Interviewer: The target is an HPF/RaiA family ribosome-associated protein from Bacteroidota: MKYTENYEGIKLDVQAVDINVDAAVQERIRKLLSRLGRYYRGITHADVYLEDKDTKSTKQKQVSIRLGVAGQDPFAAEYGDEFMALLAAVEEKLRRQLEKR

The starting antibody Fv, numbered sequentially along each chain, is: VH: EVQLVESGGGLVQPGGSLRLSCAASGFTYDDYEDHWVRQAPGKGLEWVASIRSNGSYTYYADSVKGRFTISADTSKNTAYLQMNSLRAEDTAVYYCARIDLDGTPPDEYEYWGQGTLVTVSS VL: DIQMTQSPSSLSASVGDRVTITCRASQSILSFLAWYQQKPGKAPKLLIYSATNLASGVPSRFSGSRSGTDFTLTISSLQPEDFATYYCQQGARFQMTFGEGTKVEIK

In silico complex, binder last:
């Protein structure tokens, strides 16, 4: 699944590899951008990569997010069992990076 | 002042074993991955293995899975690559590199070691 | 796995030439692509991260661009120190994959 959206003035590009990203996850991504955008006004785009690696011995999800800002772009990645938890953890990493600006 | 230093390379017979070390210094990353990337003589770059700083996740290229084991000792700020059942095609310069999972530049190898040569030959 | 198809495999150019190297990803990697320069006997050096951003200390004659899954490294005016091999690398999946490399040689 992949989609592009203009959300609150931010160009959102989402790539979700071999997964059905339901409405709850899509809305969680929008909430992430809304919170960060209110916190830091200089965000112009977001690249969101989601993957669910399902192997015989390992089940692992990935979330990676890069924000487009002036200067160096904030980036965070997380791996684990649930996309909702990973999005929350990535949001907190990005918030801390934006706070240092 | 950040530095990665590989060691432990050498000449080994097929079927033998080596343990490579990647000693890191000067990094301030809280959440990172250490990676091994190799380059056979006259060839391109090939990713080999990675480990997350908390030790929770390891990944291997199919060409080395079951033969190589990546590990880390965070108290020594060092990653290791245990290479068993070595084959001639494992002959390469082995580089280590570190990726910041919480910072810039995003998800790319900014810092590389100088490499250590592994030669697998009869 | 994400395959990176890099072209050309080699090229010959003169000082002052404009050089273009391309990579195509087998699936969308968004902007998670890096370009590296490697000289013989040395570790690779990061040139471009996030498809378009110059790494620290990299001369402005280097630039990166993206169109969908197609990525381009451009050297606007080739200098003697630019004769090297160049690699693209996808960073979307943590299982990193590299292009096969492009050797830039002096004509």
């Amino acid at each position: 699944m992949k989609y592009t959206e203009n959300y609150e003035g931010i160009k959102l590009d989402v790539q979700a590899v071999d997964i059905n990203v339901d409405a709850a996850v899509q809305e969680r991504i929008r909430k992430l951008l809304s919170r960060l955008g209110r916190y830091y006004r200089g965000i112009t785009h977001a690249d969101v990569y989601l993957e669910d690696k399902d192997t015989k011995s390992t089940k692992q999800k990935q979330v990676s997010i890069r924000l487009g800002v002036a200067g160096q772009d904030p980036f965070a990645a997380e791996y684990g069992d649930e996309f909702m938890a990973l999005l929350a953890a990535v949001e907190e990493k990005l918030r801390r990076q934006l706070e240092k600006r | 002042e950040v530095q990665l230093v590989e060691s432990g390379g050498g000449l080994v017979q097929p079927g033998g074993s080596l343990r490579l070390s990647c000693a890191a210094s000067g990094f301030t990353y809280d959440d990172y991955e250490d990676h091994w990337v190799r380059q056979a003589p006259g060839k391109g770059l090939e990713w080999v293995a990675s480990i997350r700083s908390n030790g929770s996740y390891t990944y291997y290229a199919d060409s080395v899975k079951g033969r190589f084991t990546i590990s880390a000792d965070t108290s020594k700020n060092t990653a290791y690559l245990q290479m068993n059942s070595l084959r001639a095609e494992d002959t390469a310069v082995y580089y280590c590199a570190r990726i910041d999972l919480d910072g810039t530049p995003p998800d790319e190898y900014e810092y590389w070691g100088q490499g250590t040569l592994v030669t697998v030959s009869s | 796995d994400i395959q990176m198809t890099q072209s050309p495999s080699s090229l010959s150019a003169s000082v002052g030439d404009r050089v273009t190297i391309t990579c195509r990803a087998s699936q969308s990697i968004l902007s998670f692509l890096a370009w590296y320069q490697q000289k013989p006997g040395k570790a690779p050096k990061l040139l471009i991260y996030s498809a378009t951003n110059l790494a620290s200390g990299v001369p402005s004659r280097f630039s990166g661009s993206r169109s969908g899954t197609d990525f381009t490294l451009t050297i606007s005016s080739l200098q003697p120190e630019d004769f090297a091999t160049y690699y693209c690398q996808q960073g979307a999946r943590f299982q990193m994959t590299f292009g096969e490399g492009t050797k830039v040689e002096i004509k």

Designer: All structures and effects here are computed, not measured by experiment.

Interviewer: Is this binder improved by VH D107G, in CDR-H3?

Designer: It appears so: predicted binding improves, and this becomes the template. The aspartate rests against target F75, whereas glycine only grazes it, and VH L101 loses contact with target Y79. Fewer contacts don't explain a gain, but removing a charge beside an aromatic ring may help.

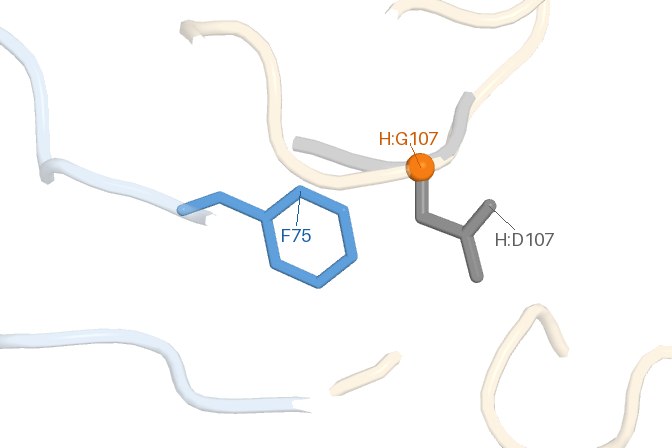
VH D107G beside target F75, with the old side chain gray, the new one orange and the target blue. The close-ups each come from a single predicted structure, whose polar contacts are dashed; the discussion ignores those that don't recur across predictions.

Interviewer: Is a variant with VH D102E, P105N and P106G worth synthesizing for tighter binding?

Designer: Likely so, on the prediction, and all three are carried forward. VH E102 keeps the salt bridge to target R96 but drops a hydrogen bond to Q97. VH N105 just reaches target R66, and VH G106 trades proline's packing for a backbone hydrogen bond to that arginine. VH T104, VH E108 and VL S50 also gain polar contacts with it. Shedding two prolines may let the loop settle there, though no single mutation can be credited.

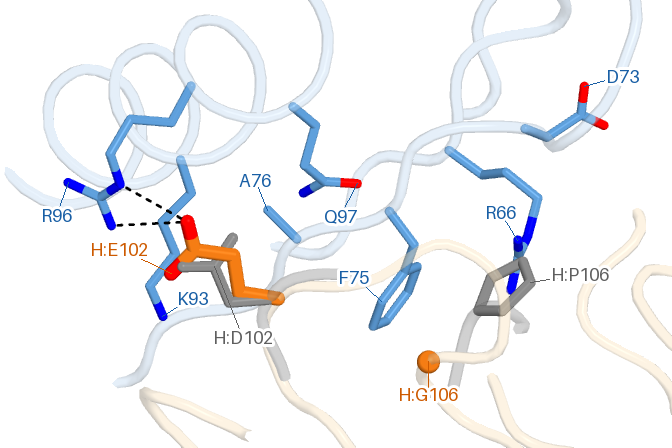
VH D102E and P106G with target R66, D73, F75, A76, K93, R96 and Q97.

Interviewer: Imagine a version differing from the template only by VH D100E. How would its affinity compare?

Designer: It is predicted to be lower, so the aspartate stays. Either acid only brushes target F75, and VH D31 loses its packing against target K93. The contacts offer little explanation.

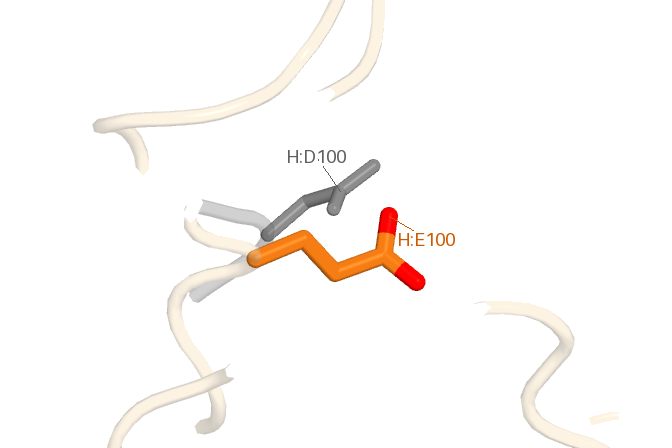
VH D100E, with no target residue close enough to be drawn.

Interviewer: Would VH G106N count as affinity-maturing?

Designer: No, it sharply erodes predicted affinity and is dropped. Glycine's backbone hydrogen-bonds to target R66, while the asparagine variant cannot be placed reliably on the target. The remodelled loop may need glycine's flexibility.

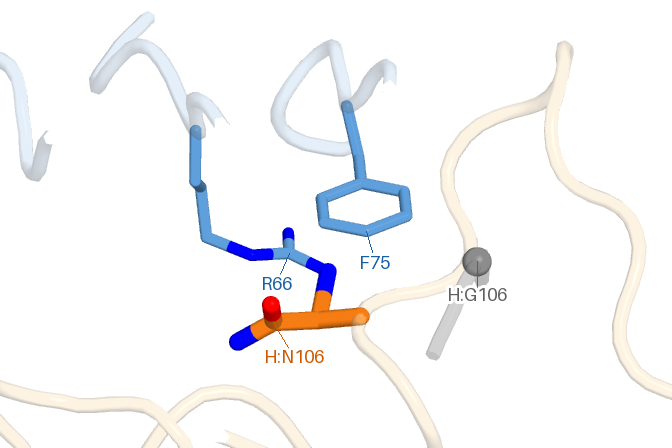
VH G106N with target R66 and F75.

Interviewer: Suppose someone swaps in VL R93K, in CDR-L3. Is that an upgrade?

Designer: More of a wash in the model, so arginine stays. Lysine preserves the salt bridge to target E51 and avoids arginine's close approach to the like-charged K53, while VL F94 slips off target F75. Either base seems to serve.

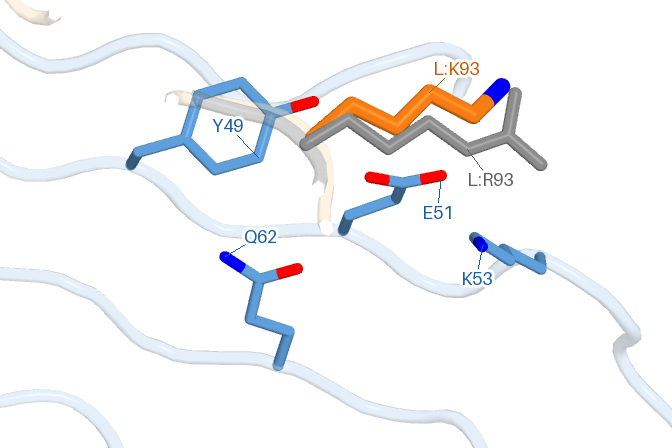
VL R93K with target Y49, E51, K53 and Q62.

Interviewer: Does VH G107F improve the binder?

Designer: It appears not; predicted binding worsens greatly, and glycine is kept. The ring adds packing against target F75 and A77, but VH T104 and G106 both lose their backbone hydrogen bonds to target R66. The bulk probably displaces the loop.

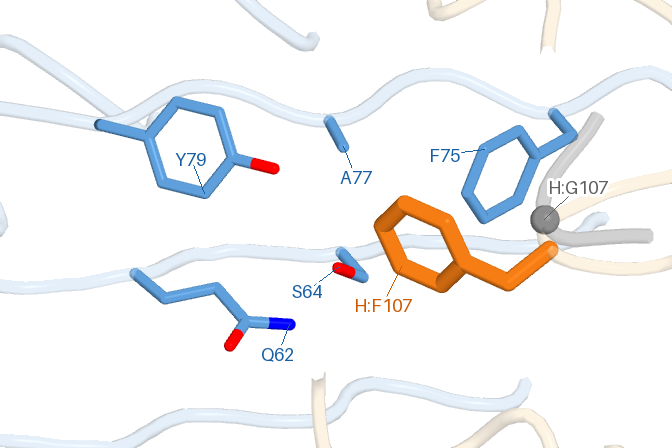
VH G107F with target Q62, S64, F75, A77 and Y79.

Interviewer: Is VH L101I worth making?

Designer: No, it is expected to bind much worse, so leucine stays. Isoleucine keeps the backbone pairing with target A77 and adds contact with Y79. However, VH T104 loses its hold on target R66 and D73. Branching next to the backbone may disturb the rest of CDR-H3.

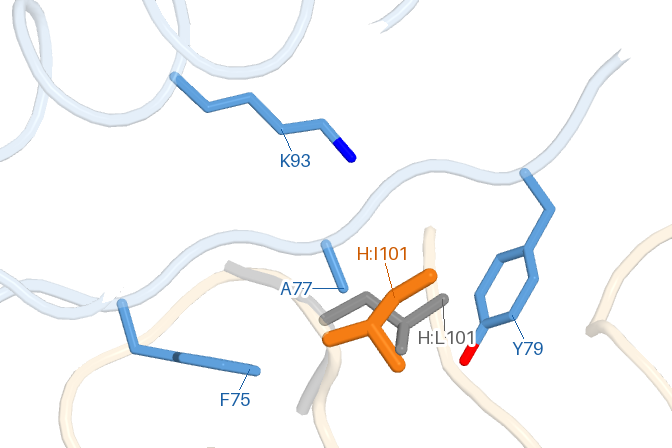
VH L101I with target F75, A77, Y79 and K93.

Interviewer: How would affinity compare with VL S28D, in CDR-L1?

Designer: It is predicted to be higher, and this becomes the template. Serine simply lies against target K2. Aspartate adds a salt bridge to that lysine and a backbone hydrogen bond to target Q15, so complementary charge plausibly helps.

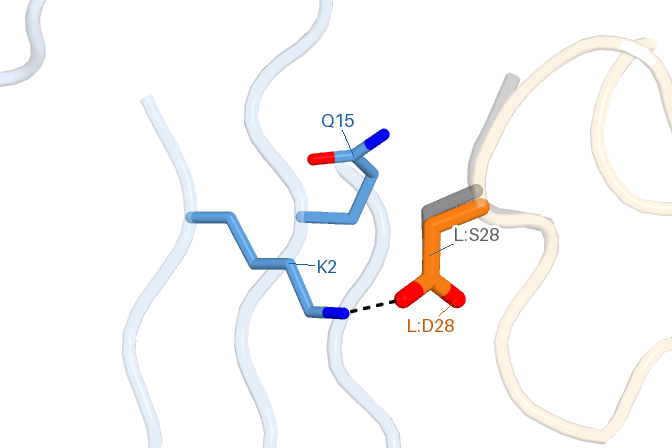
VL S28D with target K2 and Q15.

Interviewer: Would VH R52K, in CDR-H2, mature affinity?

Designer: No, computed affinity falls steeply, and arginine is retained. Lysine still forms the salt bridge with target E78 but no longer lies against Y79. Charge alone seems insufficient; arginine's broad, flat end probably suits the neighbouring ring.

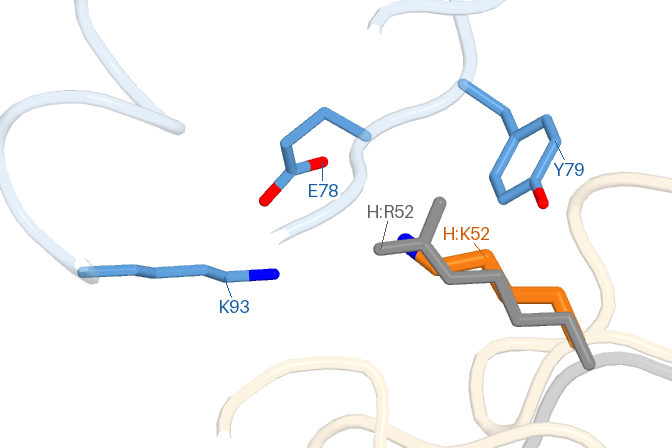
VH R52K with target E78, Y79 and K93.

Interviewer: Would VH L101F together with VL S31D, F32I and F94M be an upgrade?

Designer: No, a large predicted downgrade, and none is kept. The model finds no dependable binding arrangement. In the template, VH L101 pairs with target A77, VL S31 hydrogen-bonds to target D47 and R66, and the two VL phenylalanines cover a patch around target F75. An aspartate beside target D47 could be repelled, but the four effects cannot be separated.

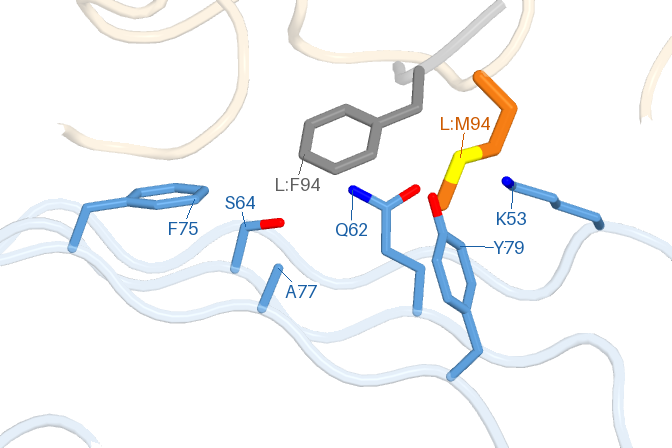
VL F94M, laid onto the template's pose, with target K53, Q62, S64, F75, A77 and Y79.

Interviewer: Is the binder improved by VH D31A, in CDR-H1?

Designer: Apparently not; modelled binding is far weaker, so aspartate remains. Alanine gives up the salt bridge to target K93 and hardly reaches it. That pairing seems to outweigh both the aspartate's closeness to the acidic target E78 and the hydrogen bonds the variant gains in CDR-H3.

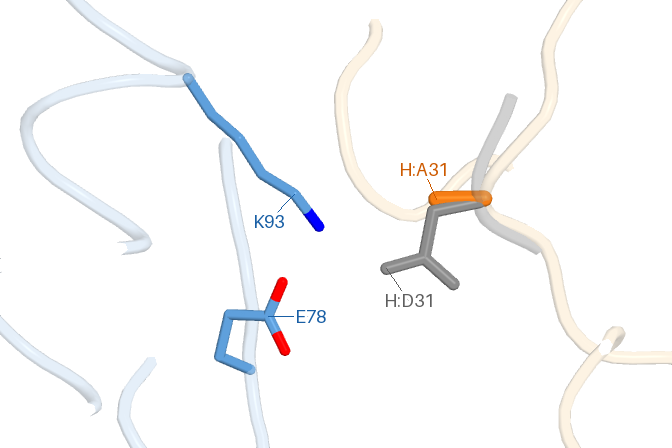
VH D31A with target E78 and K93.

Interviewer: Is VH Y29D, E33F and E108A, with VL D28S, worth synthesizing?

Designer: Likely yes; predicted binding improves, and all four enter the template. VH positions 29 and 108 make no stable target contact before or after. VH F33 keeps glutamate's packing on target Y79 without its hydrogen bond, while VH R52 and L101 gain contacts with that tyrosine. Restoring VL S28 sacrifices the salt bridge to target K2 but leaves a hydrogen bond to Q15. A better fit around target Y79 may be responsible, though nothing isolates it.

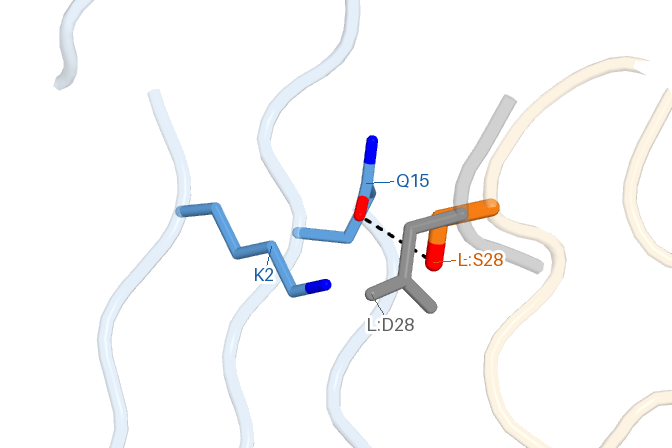
VL D28S with target K2 and Q15.

Interviewer: How would a version with VH Y59H, VH N105T and VL L30N compare?

Designer: Its predicted affinity is much lower, so the template stands. VH H59 keeps the hydrogen bond to target Q60 but loses the packing, and VH T105 loses a faint contact with target F75. VL L30 lies across target Q15, D47, V48 and Y49; asparagine packs against only the first two, while hydrogen-bonding to the backbone of target D13 and V48. Lost nonpolar coverage is one possible cause.

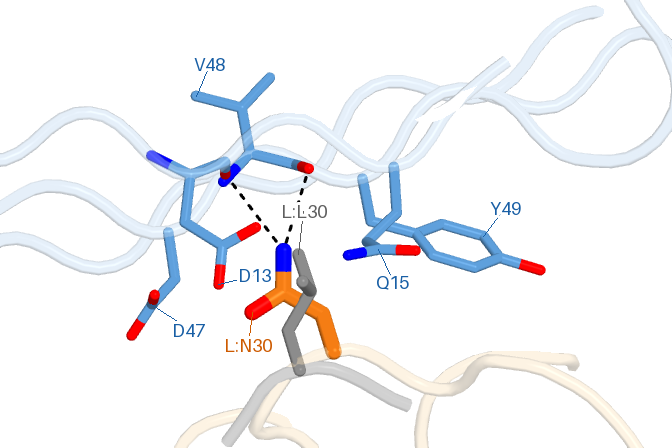
VL L30N with target D13, Q15, D47, V48 and Y49.

Interviewer: Would VH L101S with VL Y49H and A92L be affinity-maturing?

Designer: No, predicted affinity drops heavily, and the set is discarded. VH S101 keeps the backbone pairing but exchanges packing on target Y79 for a hydrogen bond to K93. In the framework, VL H49 still hydrogen-bonds to target Q72 but no longer packs against it. VL L92 makes the same contacts as alanine. Again packing is lost, although the blame cannot be assigned.

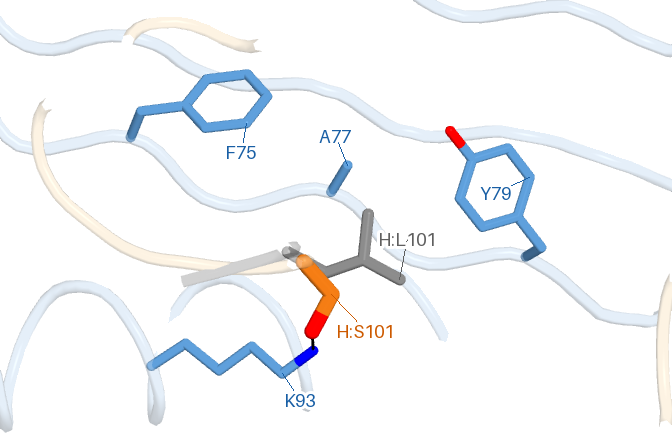
VH L101S with target F75, A77, Y79 and K93.

Interviewer: Suppose VH Y59N, VL R93N and VL F94I go in. An upgrade?

Designer: No, a predicted wash, and the template is unchanged. VH N59 lets go of target Q60. VL N93 replaces the salt bridge to target E51 with a hydrogen bond and removes the positive charge near K53. VL I94 only skims target Q62 and Y79, where phenylalanine packs against Y79. These contacts may be dispensable, or the effects may cancel.

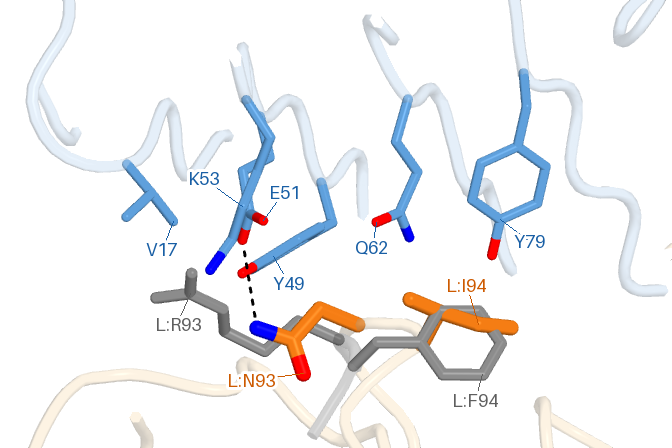
VL R93N and F94I with target V17, Y49, E51, K53, Q62 and Y79.

Interviewer: Does VH G107V improve things?

Designer: It appears not; predicted binding is far worse, and glycine stays. Valine packs against target F75, but VL F32 and N53 lose packing on target D47 and D73, respectively. Aspartate, phenylalanine and valine all contact the target more and fare worse than glycine, suggesting there is little room here.

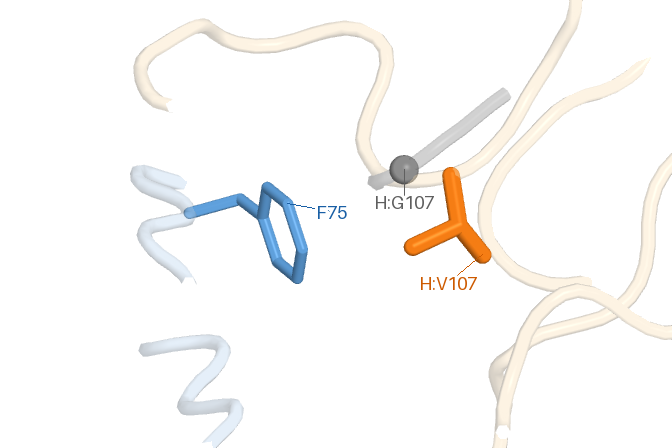
VH G107V with target F75.

Interviewer: Which design is best overall?

Designer: The template from trial 12, predicted with a confident interface to bind far better than the start. It carries VH Y29D, E33F, D102E, P105N, P106G, D107G and E108A, with the original VL: VH: EVQLVESGGGLVQPGGSLRLSCAASGFTDDDYFDHWVRQAPGKGLEWVASIRSNGSYTYYADSVKGRFTISADTSKNTAYLQMNSLRAEDTAVYYCARIDLEGTNGGAYEYWGQGTLVTVSS VL: DIQMTQSPSSLSASVGDRVTITCRASQSILSFLAWYQQKPGKAPKLLIYSATNLASGVPSRFSGSRSGTDFTLTISSLQPEDFATYYCQQGARFQMTFGEGTKVEIK

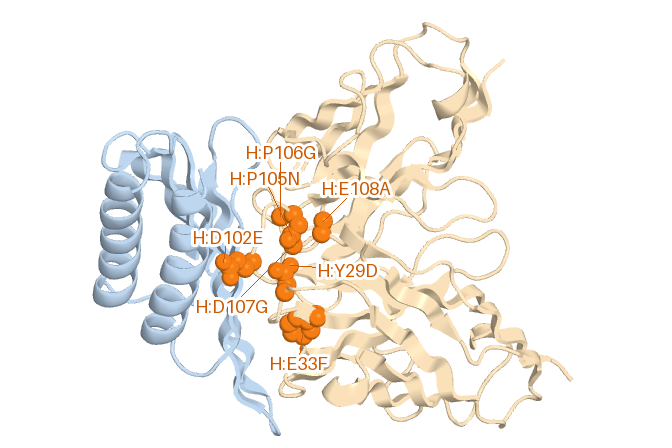
The final complex, with the target pale blue, the binder pale orange and side chains that differ from the start as orange spheres.

Interviewer: What does this target want from a binder?

Designer: The predictions favor a CDR-H3 whose backbone pairs with target A77 and F75 through VH L101 and G103, with leucine at 101 and glycines at 106 and 107. They favor an acid at VH 31 for target K93, and arginine at VH 52 for target E78 and Y79. The best model also sets VH E102 against target R96, VH F33 and Y57 against target Y79, and the hydrophobic VL L30 and F32 over the strands around target D47 and Y49. VL 93 seems more tolerant. The predictions argue against adding bulk at VH 106 or 107 and, less certainly, against trading nonpolar packing for hydrogen bonds.